The starting design was a 126-residue nanobody with no confidently predicted position on its target, a DUF6970 domain-containing protein from Cytophagales.

Target sequence: MRTYLTFIILIGLTSPGCKSDTISKGTPECIVSMINQIKSQDKWSPPAKVFSYSYKGQLVYFIPQRCCDIPSILLDEQCHIVCSPDGGISGGGDGKCTDFFASRREEKLIWQDSR

Starting design: QVQLVESGGGLVQPGGSLRLSCAASGFSFMIFASYSMGWFRQAPGQGLEAVAAINAVDGITYYADSVKGRFTISRDNSKNTLYLQMNSLRAEDTAVYYCAAAFLFDSTRASDYSYWGQGTLVTVSS

All structures and outcomes described here were computed, and none was measured. Residues are numbered sequentially along each chain, not by an antibody scheme, and CDR1 to CDR3 are the nanobody's binding loops. Each mutant was made from, and compared with, the best design so far, called the working design.

## Mutant 1: A56N

A56N put a larger, polar side chain at binder Ala56 in CDR2, which had no assignable contacts. The mutant came out behind in the prediction and was dropped. Its placement was also uncertain, so the structure offered no explanation.

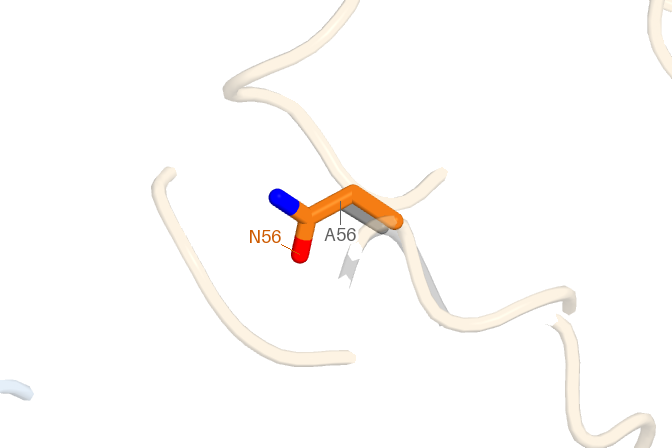
A56N, with the old side chain gray and the new one orange; target residues, blue in other close-ups, are too distant to appear. The close-ups each come from a single predicted structure, whose polar contacts are dashed; the discussion ignores those that don't recur across predictions.

## Mutant 2: I60R

I60R exchanged binder Ile60 in CDR2, also without assignable contacts, for arginine. This came out ahead in the prediction and became the working design. The nanobody now had a defined position, with Arg60 hydrogen-bonding to the backbone of target Cys68 and Asp69. Arginine probably helped by reaching this loop with hydrogen-bond donors, which an isoleucine side chain lacks.

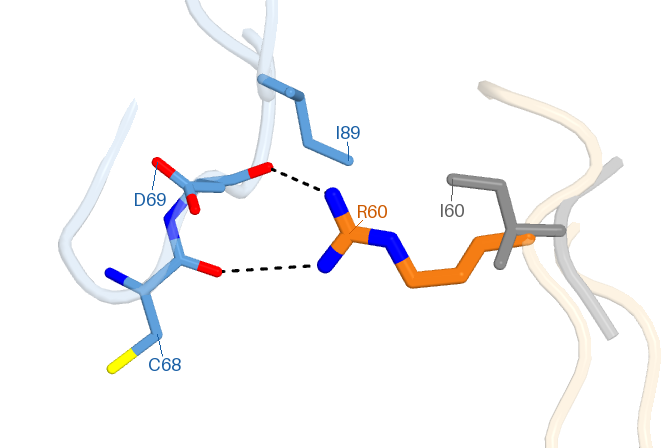
I60R beside target Cys68, Asp69 and Ile89.

## Mutant 3: S34T+D58E

S34T+D58E enlarged binder Ser34 in CDR1, which rested against target Ile81, and binder Asp58 in CDR2, which lay on target Pro71. The prediction put the pair far behind. The binder could no longer be placed reliably. Although both substitutions were conservative, either site may have lacked room for an extra carbon.

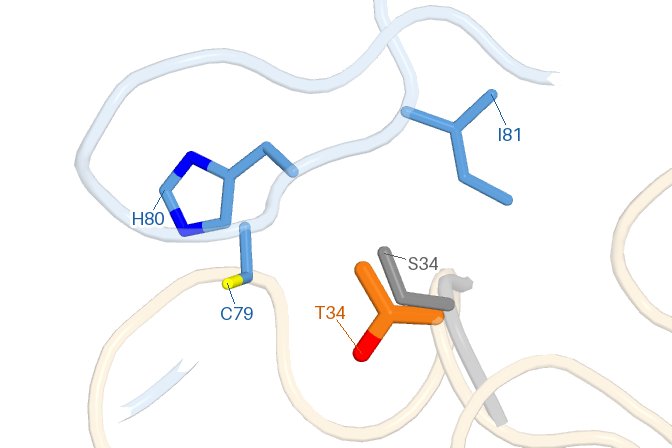
S34T overlaid on the earlier pose, near target Cys79, His80 and Ile81.

## Mutant 4: F103I

Binder Phe103 in CDR3 packed against target Met34 and Cys79, and F103I traded its ring for a branched side chain. The mutant fell far behind in the prediction, with no dependable placement. Isoleucine is hydrophobic too, so the ring's reach or flat shape probably mattered.

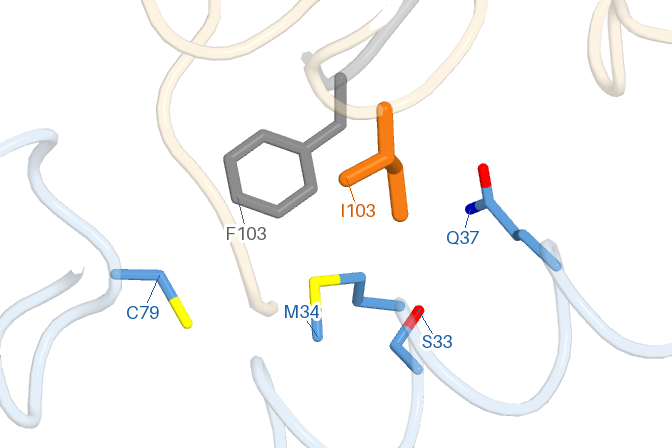
F103I with target Ser33, Met34, Gln37 and Cys79.

## Mutant 5: M30G+I31M

M30G+I31M changed two CDR1 neighbours: Met30, which leaned on target His80, and Ile31, which only grazed it. The pair came out far ahead in the prediction and was carried forward. Binder Gly30 scarcely reached target His80, while binder Met31 settled against both that residue and target Cys79. Removing bulk at position 30 may have let the loop fit better, but neither substitution was tested alone.

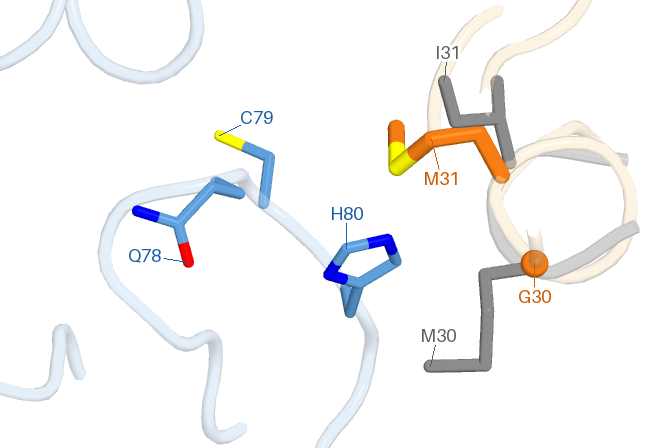
M30G+I31M alongside target Gln78, Cys79 and His80.

## Mutant 6: F105L

F105L shrank binder Phe105 in CDR3, which nestled among target Met34, Gln37, Ile38, Trp44 and Ile73. In the prediction, leucine finished far behind. No trustworthy arrangement of the complex remained. A smaller, nonaromatic side chain presumably could not cover this broad, mostly hydrophobic patch.

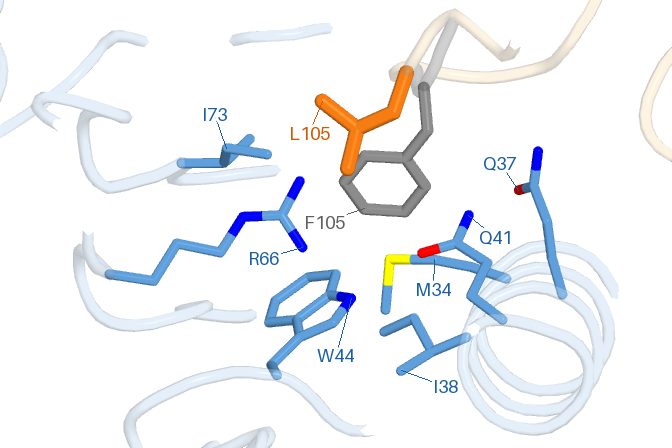
F105L overlaid on the earlier pose, among target residues including Met34, Ile38 and Trp44.

## Mutant 7: S34N+R60N

S34N+R60N introduced two asparagines. Binder Ser34 now hydrogen-bonded to the backbone of target Cys79 and Ile81 and packed against the latter, while binder Arg60 only brushed target Cys68, Asp69 and Ile70. The mutant came out far behind in the prediction, and its position was unresolved. Asparagine may have been too bulky at 34, too short at 60, or both.

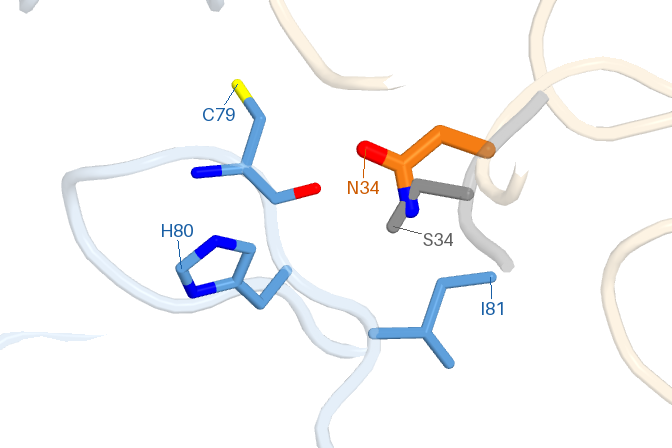
S34N near target Cys79, His80 and Ile81.

## Mutant 8: R60Y+F105H

R60Y+F105H replaced binder Arg60, at the fringe of target Cys68 to Ile70, and binder Phe105, on the patch around target Met34 and Trp44. The prediction left this pair far behind.

The nanobody shifted, with Tyr60 lying on target Ile89 and His105 packing against and hydrogen-bonding to target Arg66. Despite new packing elsewhere, binder Phe29 and Ser34 lost their hydrogen bonds to target His80 and Cys79, respectively. The new contacts apparently could not make up for these bonds and the phenylalanine's hydrophobic packing.

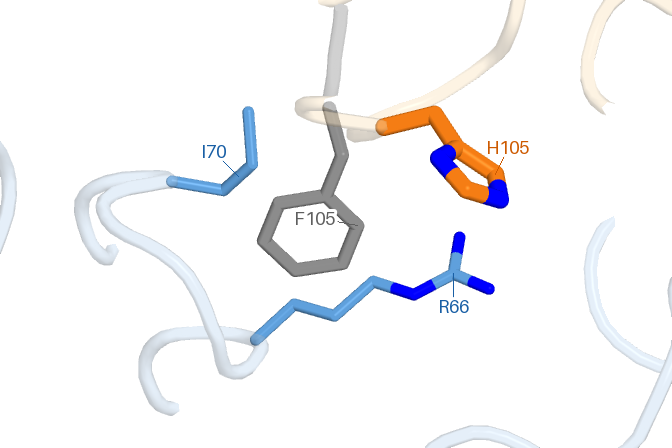
F105H with target Arg66 and Ile70, the old binder overlaid on the new pose.

## Mutant 9: F29S+F105V

F29S+F105V removed two binder rings: that of Phe29, whose backbone hydrogen-bonded to target His80, and that of Phe105, on the target's hydrophobic patch. The mutant landed far behind in the prediction and lacked a reliable position. Given the F105L result, valine was the likelier cause, though this pair could not establish that.

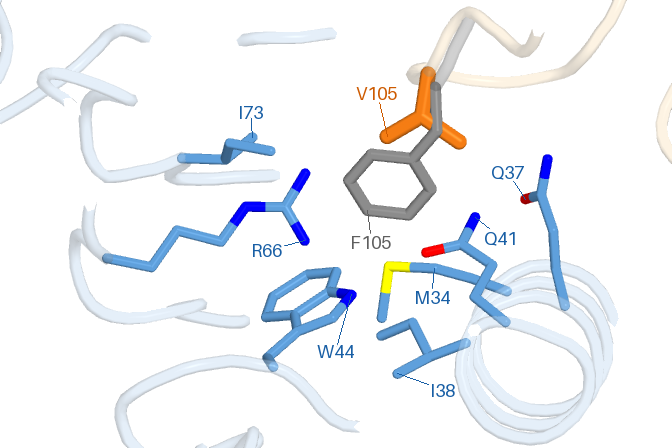
F105V overlaid on the earlier pose, near target Met34, Ile38, Trp44 and Ile73.

## Mutant 10: S34N+V57I

S34N+V57I enlarged binder Ser34, hydrogen-bonded to the backbone of target Cys79 and Ile81, and binder Val57 in CDR2, which sat on target Ile73. Together they came out far behind in the prediction.

Binder Ile57 kept the valine's contact, but Asn34 merely skimmed target Cys79 to Ile81. Binder Met31 and Asp58 lost their packing on target His80 and Pro71, respectively. Gains elsewhere, including a salt bridge from binder Arg109 to target Asp42, did not compensate. Losing serine's close fit was a plausible cause.

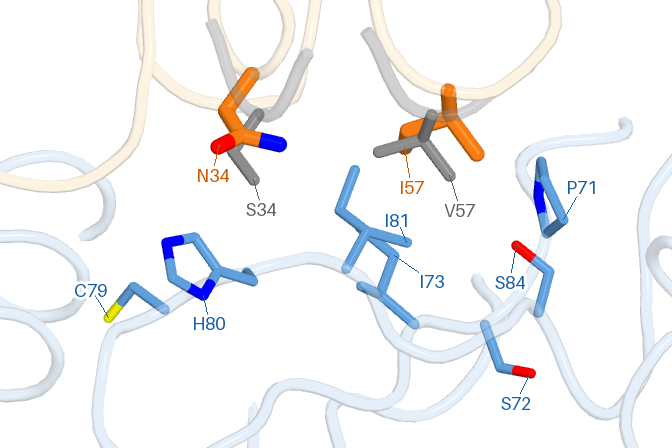
S34N+V57I with target residues including Ile73, Cys79, His80 and Ile81.

## Mutant 11: F29S+M31S

F29S+M31S put serines at binder Phe29, whose backbone hydrogen-bonded to target His80, and binder Met31, which lay against target Cys79 and His80. The prediction placed this mutant ahead, making it the working design.

Both serines made only glancing contact, but binder Gly30 gained a backbone-to-backbone hydrogen bond with target Gln78. Meanwhile, binder Ser34 lost its bond and packing with target Ile81, and binder Phe105 its packing on target Ile73. Smaller side chains may have let the CDR1 backbone settle more favorably, outweighing those losses.

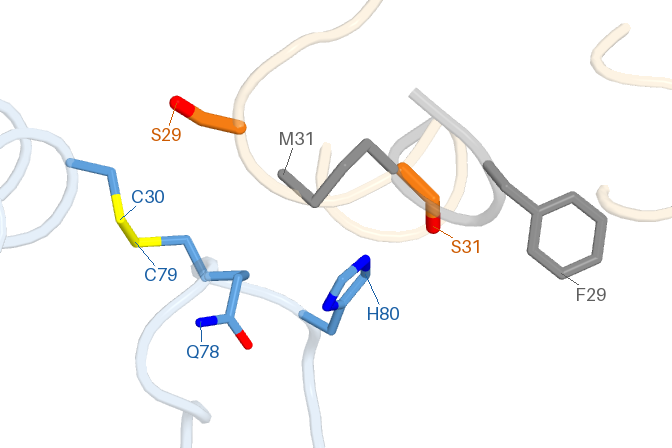
F29S+M31S beside target Cys30, Gln78, Cys79 and His80.

## Mutant 12: F105P

F105P placed proline at binder Phe105, which now rested on target Met34, Ile38 and Trp44. It came out far behind in the prediction, without a credible placement. Proline removes the aromatic surface and restricts the backbone, and either effect could have unseated CDR3.

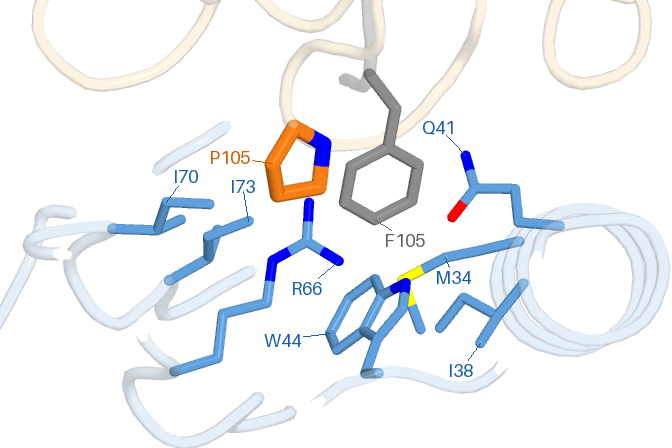
F105P among target residues including Met34, Ile38 and Trp44.

## Mutant 13: F103T

F103T replaced binder Phe103, whose ring met target Met34, Leu75 and Cys79 while its backbone hydrogen-bonded to target Gln37. Threonine trailed far behind in the prediction, leaving the complex poorly defined. As with isoleucine, a short, branched side chain probably could not span these partners.

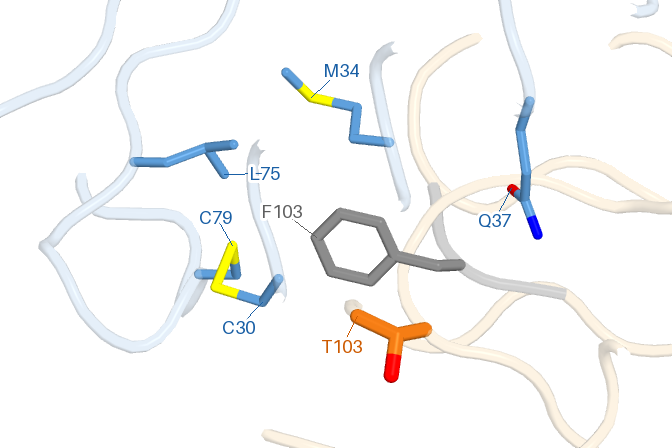
F103T with target Cys30, Met34, Gln37, Leu75 and Cys79.

## Mutant 14: S31G+V57L

S31G+V57L altered binder Ser31, lightly touching target His80, and binder Val57, seated on target Ile73. The mutant came out behind in the prediction. Both new residues kept those contacts. Binder Ser34 regained target Ile81 and binder Phe105 regained target Ile73, but Phe105 lost its packing on target Met34, as did binder Asp58 on target Pro71. This mixed exchange did not clearly explain the result.

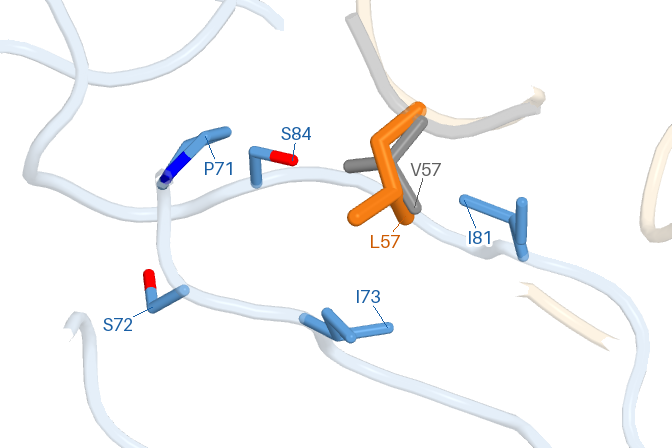
V57L near target Pro71, Ser72, Ile73, Ile81 and Ser84.

## Mutant 15: A102G+F103R

A102G+F103R changed binder Ala102, which grazed target Gln37, and binder Phe103, which packed against target Met34, Leu75 and Cys79. The prediction put the mutant far behind and gave it no secure position. A charge on this hydrophobic surface was probably costly, although glycine may also have loosened the loop.

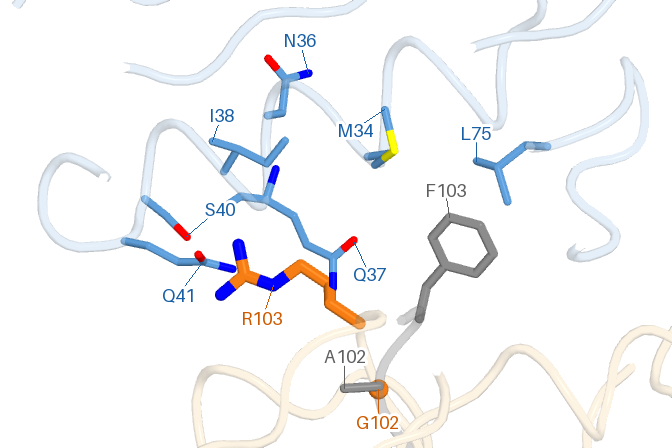
A102G+F103R overlaid on the earlier pose, near target Met34, Gln37 and Leu75.

## What the predictions favored

The best design was mutant 11, carrying F29S+M30G+I31S+I60R relative to the start. It came out far ahead of the starting design in the prediction, with a confidently modelled interface.

Final design: QVQLVESGGGLVQPGGSLRLSCAASGFSSGSFASYSMGWFRQAPGQGLEAVAAINAVDGRTYYADSVKGRFTISRDNSKNTLYLQMNSLRAEDTAVYYCAAAFLFDSTRASDYSYWGQGTLVTVSS

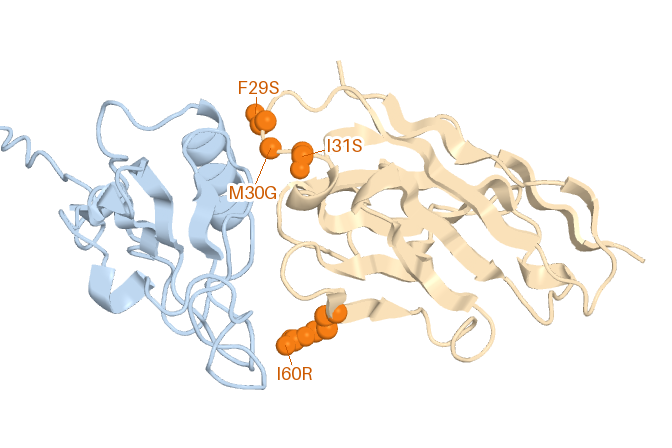
The final complex, with the target pale blue, the binder pale orange and side chains that differ from the start as orange spheres.

The predictions favored a hydrophobic CDR3 gathered around Met34 on the target's helix. From there, binder Phe103 reached target Leu75 and Cys79, and binder Phe105 covered target Ile38 and Trp44. Binder Leu104, never varied, added packing on target Ile73, Leu75 and Ile81.

Around this core, they favored small CDR1 residues and hydrogen bonds to the target's loop backbone: binder Gly30 to target Gln78, binder Ser34 to target Cys79 and, from CDR2, the long Arg60 to target Asp69. Binder Val57 and Asp58 supplied compact packing on target Ile73 and Pro71, respectively.

The changes to avoid, on these predictions, were replacing either CDR3 phenylalanine, even with another hydrophobic residue, and probably enlarging binder Ser34, although that was only tried alongside other substitutions.